# A helical minibinder against a Lin1244/Lin1753-like domain protein

The target was a Lin1244/Lin1753-like N-terminal domain-containing protein from Prolixibacteraceae.

Target sequence: MEIKTPKDALLKNVIKVREITACYGANTVQTWLMAWLVVLANKLDLSITVSQAEETALYLIEELYMLNIAELTLFFTKLVKGDYGSFYNKFNLHTIIQGAKKYRKSRGLILRKLPTEMQRKLIN

Starting binder: MSLKEIKKKVKKLLKKLKRLEKLHNDFKNMFAVIGEPVKQIGTSLAKYLHKRLKKNIKEIKKRIKELKEEIEEVEEELEELEEES

Backbone model:
């Protein structure tokens, strides 16, 4: 089933970024995020350098470590669709990180409306 | 190693196996989403990333195989100790 809302992605039983980091280190997460960033840039017809991919991935780890991989997929889908603004002609780290902060804020509001027991499972 | 210590080791190894199997499945599913798009871009960075993603998944599969072999060995030792008691 295709996941279309942050709530559905949040509730999906899939691995979290934090768990990947714990098992395989931040470098593994960075590699996967760099792959997503290269795909994003290609879909938007933007150039991306190795340094941009590396740096942006590290900032994304800091902002989104609590997300699961379904949420990452949705986040990048929303970036491609322009939900967090336009890139125009240039890869823009700031736009991506601001989008991550918006996703995280929306996620926090959803979490606070869930039953307490479910919140415990999702926060940790 | 005592009977109690081996039983604890088996439980810990089985938990680790279950976690690795879930991780492997989730990585395979994520690779199905972005693996082909990354491969088709064809730049040096994209090719490098594609190779690293595939290698990562293969390494998890290898770890699962090795862990299963370790569990089998420890379970055999447990079975022997239970027969002695």

All structures and changes in binding described here were predicted by computation, and none was measured.

## The surface around target Trp32 and Ile69

The first mutant, L20K+K22Q+M30Q+L53M, left predicted binding about unchanged, so the starting design remained the current lead. Binder Lys20 and Gln22 formed hydrogen bonds to target Tyr24 and the Asn13 backbone, respectively. Binder Gln30 kept methionine's contacts while bonding to target Thr73 and the Ile69 backbone, and binder position 53 traded target Thr31 for Ala35. The new bonds may only have repaid the cost of stripping water from polar groups.

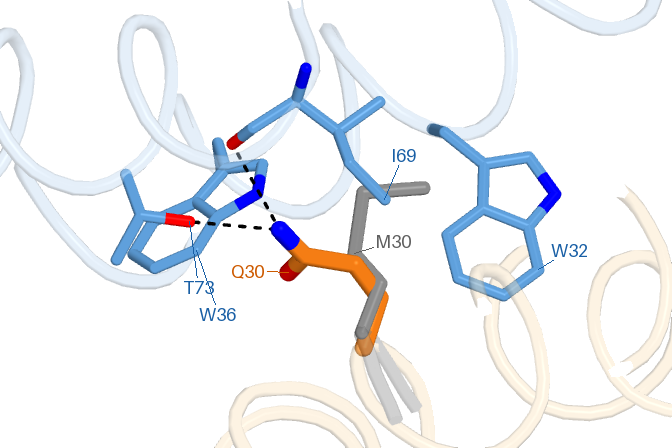
M30Q beside target Trp32, Trp36, Ile69 and Thr73, with the old side chain gray, the new one orange and target residues blue. Here and below, any dashes link polar atoms that lie close in one sampled model; the text counts only contacts that most of the models share.

## The patch around target Met34 and Val38

K22Q+L49I weakened the modelled interaction. Binder Gln22 only grazed target Asn13, where lysine had rested. Binder Ile49 added target Ala35 to leucine's contacts with Met34 and Val38, but the binder's own Val38 lost target Val39. Isoleucine branches close to the backbone and may have fitted this helical site less comfortably.

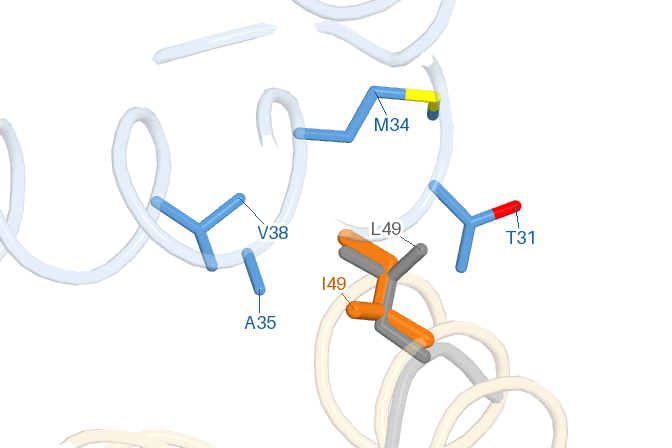
L49I with target Thr31, Met34, Ala35 and Val38.

K22E+L45E+N56M+I60V brought a large predicted loss. Binder Leu45 had lain against target Val38 and Val50; glutamate kept only Val50 and set a charge against a nonpolar surface, probably at a cost. Binder Met56 also gave up the hydrogen bond to target Trp32, and binder Glu22 had no stable partner.

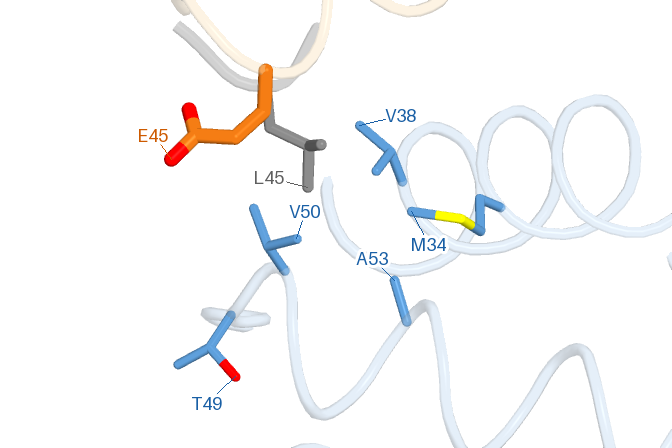
L45E with target Met34, Val38, Thr49, Val50 and Ala53.

With L23M+L49F+L53I+I57T, predicted binding was much weaker. Binder Met23 and Phe49 broadened their contacts, but binder positions 27, 34 and 53 all came away from target Trp32. Losing cover over that large indole ring plausibly outweighed the additions.

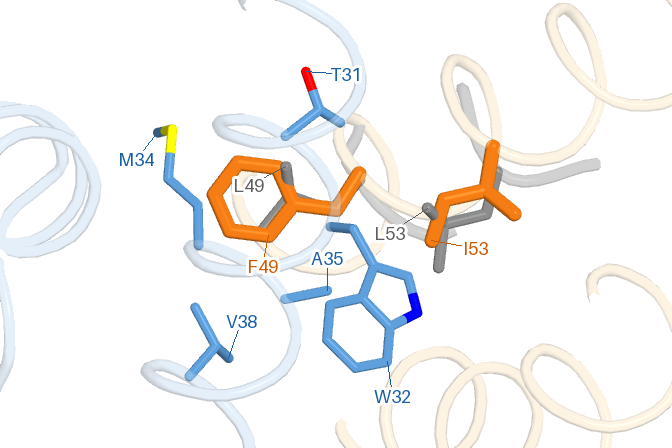
L49F and L53I with target Thr31, Trp32, Met34, Ala35 and Val38.

## The target's Asn13–Ile15 loop and neighbouring helices

K22S+D26W made the modelled interaction far weaker. Binder Asp26 had hydrogen-bonded to the backbone of target Ile15. Tryptophan, unable to accept such a bond, retained only the contacts with target Val14 and Ile69, while the binder's short Ser22 no longer reached target Asn13. Both mutations appeared to loosen the hold on this loop.

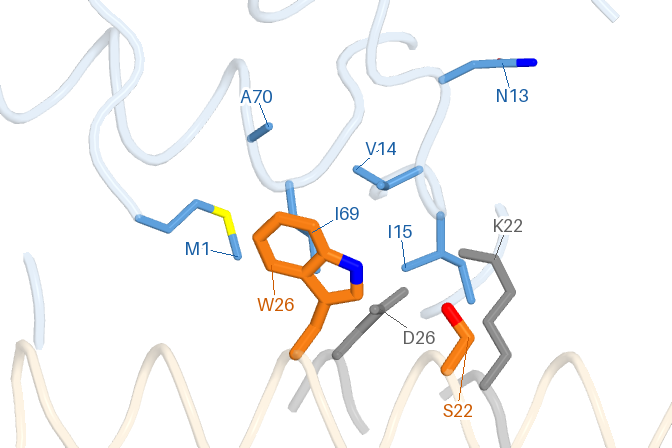
D26W and K22S with target Asn13, Val14, Ile15 and Ile69.

L23I+L53M produced a predicted gain and became the current lead. Binder Ile23 met target Ile15 and Tyr24, as leucine had. Binder Met53 stayed against target Trp32 and exchanged Thr31 for Ala35, while binder Leu49 shifted from target Val38 to Thr31. A closer hydrophobic fit seemed likely, though neither mutation was tested alone.

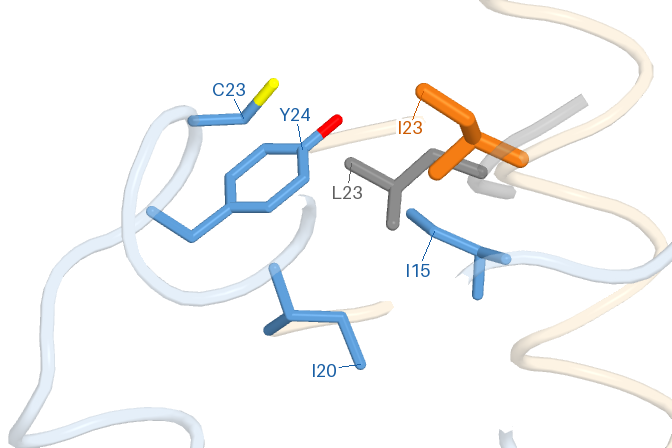
L23I with target Ile15, Ile20, Cys23 and Tyr24.

On this new background, K22R+F27Y gave weaker predicted binding. Binder Arg22 left target Asn13 for the Val14 backbone and a salt bridge with Glu19. Binder Tyr27 kept phenylalanine's neighbours, yet binder Asn56 and Ile57 both lost target Trp32. The added hydroxyl may have disturbed the packing around the indole.

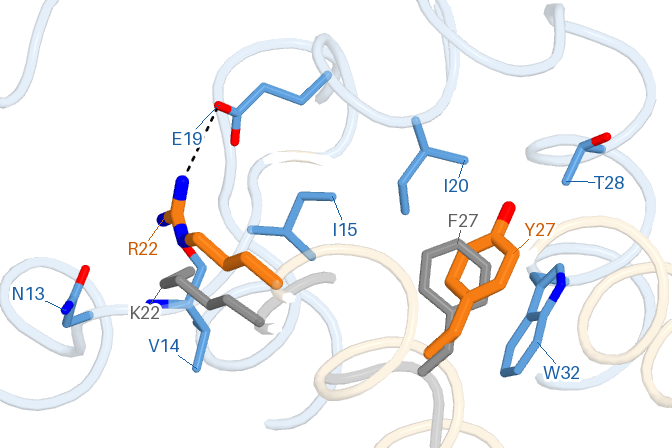
F27Y and K22R with target Asn13, Val14, Glu19, Ile20, Thr28 and Trp32.

## Along the target helix bearing Thr31 and Trp36

L49R+I60F led to a large predicted loss. Binder Arg49 bonded to target Thr31 and paired with Glu54, but abandoned leucine's contact with Ala35. Binder Phe60 added target Cys23, while binder Ile23, Asp26 and Phe27 each lost a partner. The two larger side chains may have displaced the binder's first helix.

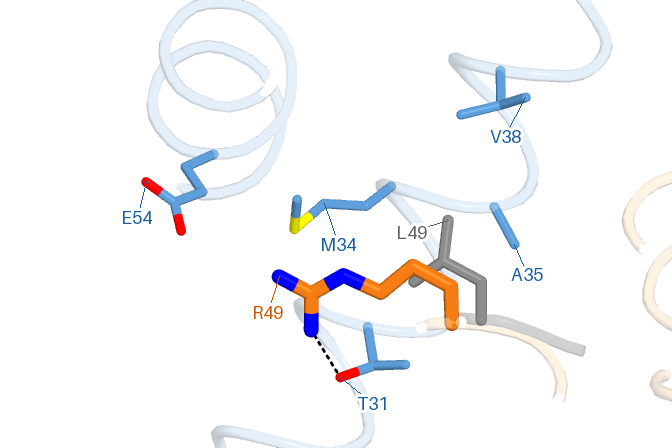
L49R with target Thr31, Met34, Ala35, Val38 and Glu54.

For D26N+I34T, the modelled interaction was much weaker. Binder Asn26 still touched target Ile15 but lacked aspartate's backbone bond and its contacts with Val14 and Ile69. Binder Thr34 gained a hydrogen bond to target Trp32 while surrendering Ala35 and Val39. Either the missing carboxylate or the reduced nonpolar surface could have been responsible.

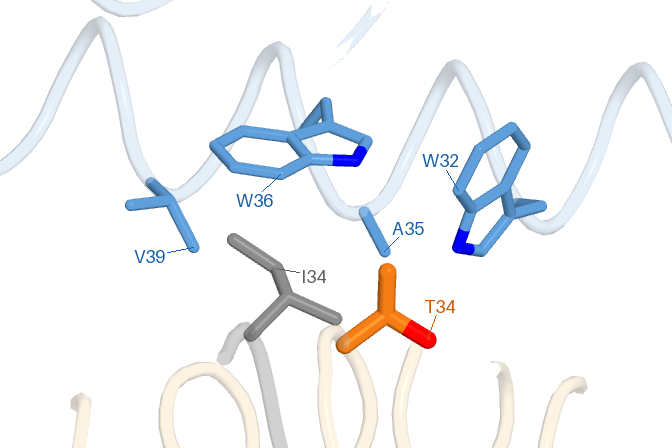
I34T with target Trp32, Ala35, Trp36 and Val39.

## The target's Cys23–Tyr24 edge and central helix

I23L+F27Y lowered predicted binding. The restored binder Leu23 kept isoleucine's contacts and added target Cys23. Binder Tyr27 left target Thr28 and hydrogen-bonded to Trp32, which again lost binder Asn56 and Ile57. This recurrence pointed to tyrosine, although the reversion may have contributed.

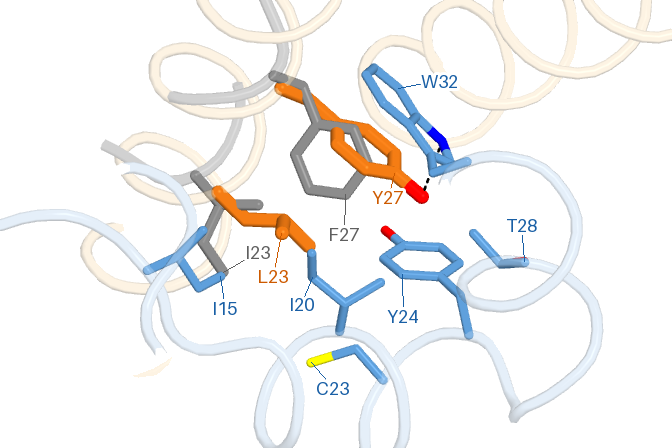
F27Y and I23L with target Ile15, Ile20, Cys23, Tyr24, Thr28 and Trp32.

L20F+V38R+L45Q+L49M weakened the modelled interaction sharply. Binder Phe20 settled against target Cys23 and Tyr24, but the far end of the interface thinned. Binder Arg38 lost valine's contacts with target Ala35 and Val39, and binder Gln45 and Ile41 both lost target Val38. Charged and polar groups seemed poorly suited to that hydrophobic stretch.

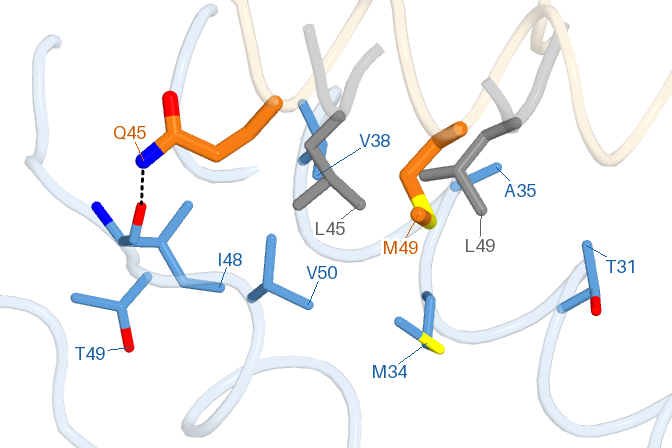
L49M and L45Q with target Thr31, Met34, Ala35, Val38 and Val50.

F27L+V38L+R52K+R63D strengthened predicted binding and was carried forward as the current lead. Binder Leu38 kept target Ala35 and Val39 and also reached the target's Val38. Binder Asp63 hydrogen-bonded to target Tyr24, whereas arginine had lacked a stable partner, and binder Lys52 stayed on target Thr31. Binder Leu27 retained only target Trp32, giving up Ile20 and Thr28. The additions at both ends may explain the gain, but no mutation could be credited individually.

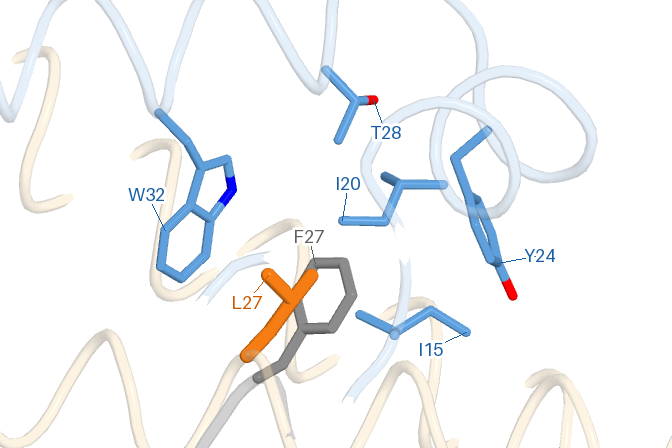
F27L with target Ile15, Ile20, Tyr24, Thr28 and Trp32.

## The face opposite the binder's second helix

Applied to that lead, L49W+D63F caused a large predicted loss. Binder Trp49 added target Thr31 to leucine's contacts, but binder Phe63 could only lie against target Tyr24, without the hydrogen bond. Binder Ile23, Met30 and Ile41 also shed contacts, suggesting that the bulky rings shifted the binder.

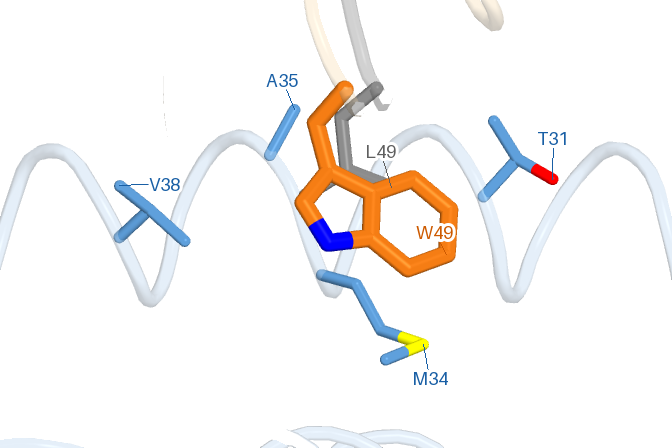
L49W with target Thr31, Met34, Ala35 and Val38.

K22L+I41R+L49M+D63M left predicted binding far weaker. Binder Leu22 and Met63 forfeited the hydrogen bonds to target Asn13 and Tyr24. Binder Arg41 exchanged isoleucine's contacts with target Val38 and Val39 for a bond to the Asn42 backbone and a salt bridge with Asp45, apparently insufficient compensation. Binder Met49 kept leucine's partners and added target Thr31.

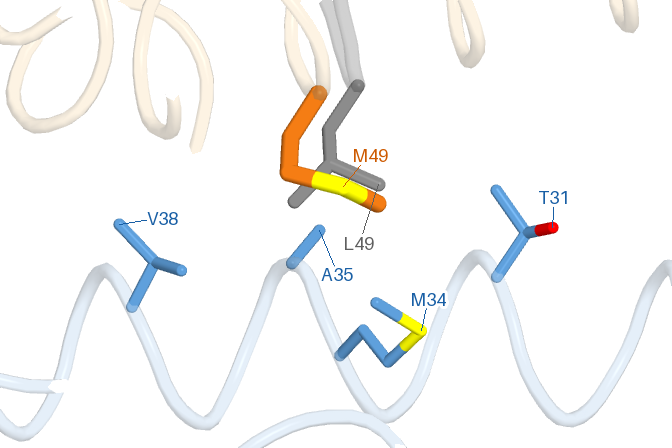
L49M with target Thr31, Met34, Ala35 and Val38.

With L38M+N56W, the modelled interaction became weaker. Binder Met38 touched the same residues as leucine. Binder Trp56 leaned on target Thr28 and Trp32 but lacked asparagine's hydrogen bond to the indole, perhaps the more consequential change.

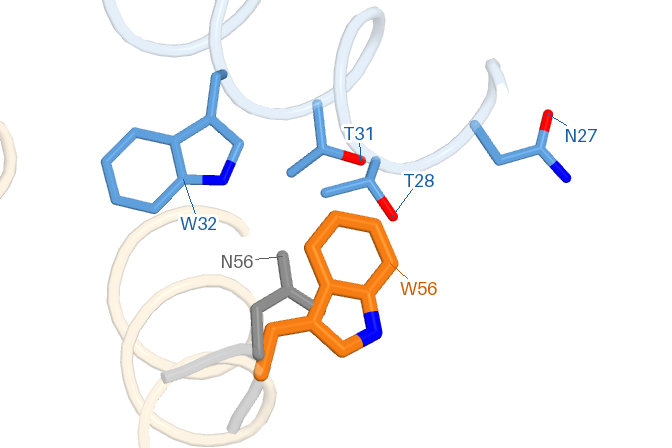
N56W with target Asn27, Thr28, Thr31 and Trp32.

## The rim near target Asn13 and Cys23

R19I+K22Q+I57L+E69K made no appreciable difference to predicted binding, and the current lead was retained. Binder Ile19 only brushed target Cys23, where arginine had rested. Binder Gln22 preserved hydrogen bonding to target Asn13, through its backbone, and binder Leu57 stayed on target Trp32. Binder position 69 remained outside the interface, so most interactions survived in similar form.

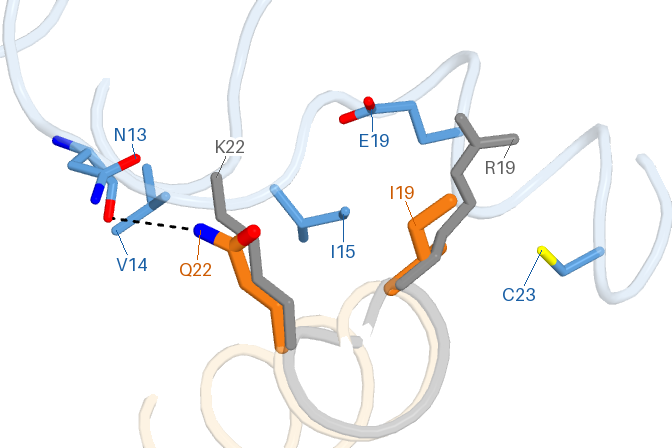
K22Q and R19I with target Asn13, Val14, Ile15, Glu19 and Cys23.

## The interface as a whole

The best design carried L23I+F27L+V38L+R52K+L53M+R63D. Its predicted binding was much stronger than that of the starting binder, and its interface was modelled with confidence.

Final sequence: MSLKEIKKKVKKLLKKLKRLEKIHNDLKNMFAVIGEPLKQIGTSLAKYLHKKMKKNIKEIKKDIKELKEEIEEVEEELEELEEES

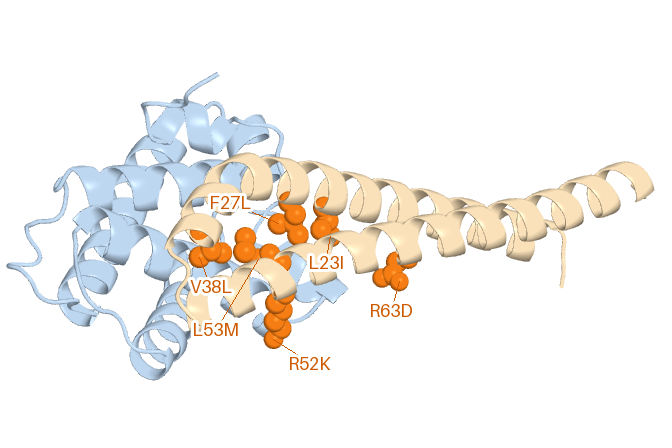
The final complex, with the target pale blue, the binder pale orange and side chains that differ from the start as orange spheres.

The predictions favored a broad hydrophobic face, although every mutant combined mutations and the preferences at single positions remained inferences. Binder Leu27, Met30, Phe31, Met53 and Ile57 surrounded target Trp32, and binder Ile23 lay between target Ile15 and Tyr24. Medium-sized aliphatic side chains, namely binder Ile34, Leu38, Ile41, Leu45 and Leu49, covered the target helix from Met34 to Val39.

Around that face, the predictions favored a few well-placed polar groups: binder Asp26 for the target Ile15 backbone, binder Asn56 for target Trp32, binder Asp63 for target Tyr24, and lysine, or possibly glutamine, at binder position 22 for target Asn13.

They disfavored mutants that removed those hydrogen bonds, placed tyrosine at binder position 27, or put polar or charged groups at binder positions 34, 38, 41 and 45. Every replacement of binder Leu49 accompanied a predicted loss, and new salt bridges did not rescue mutants whose hydrophobic packing was disturbed.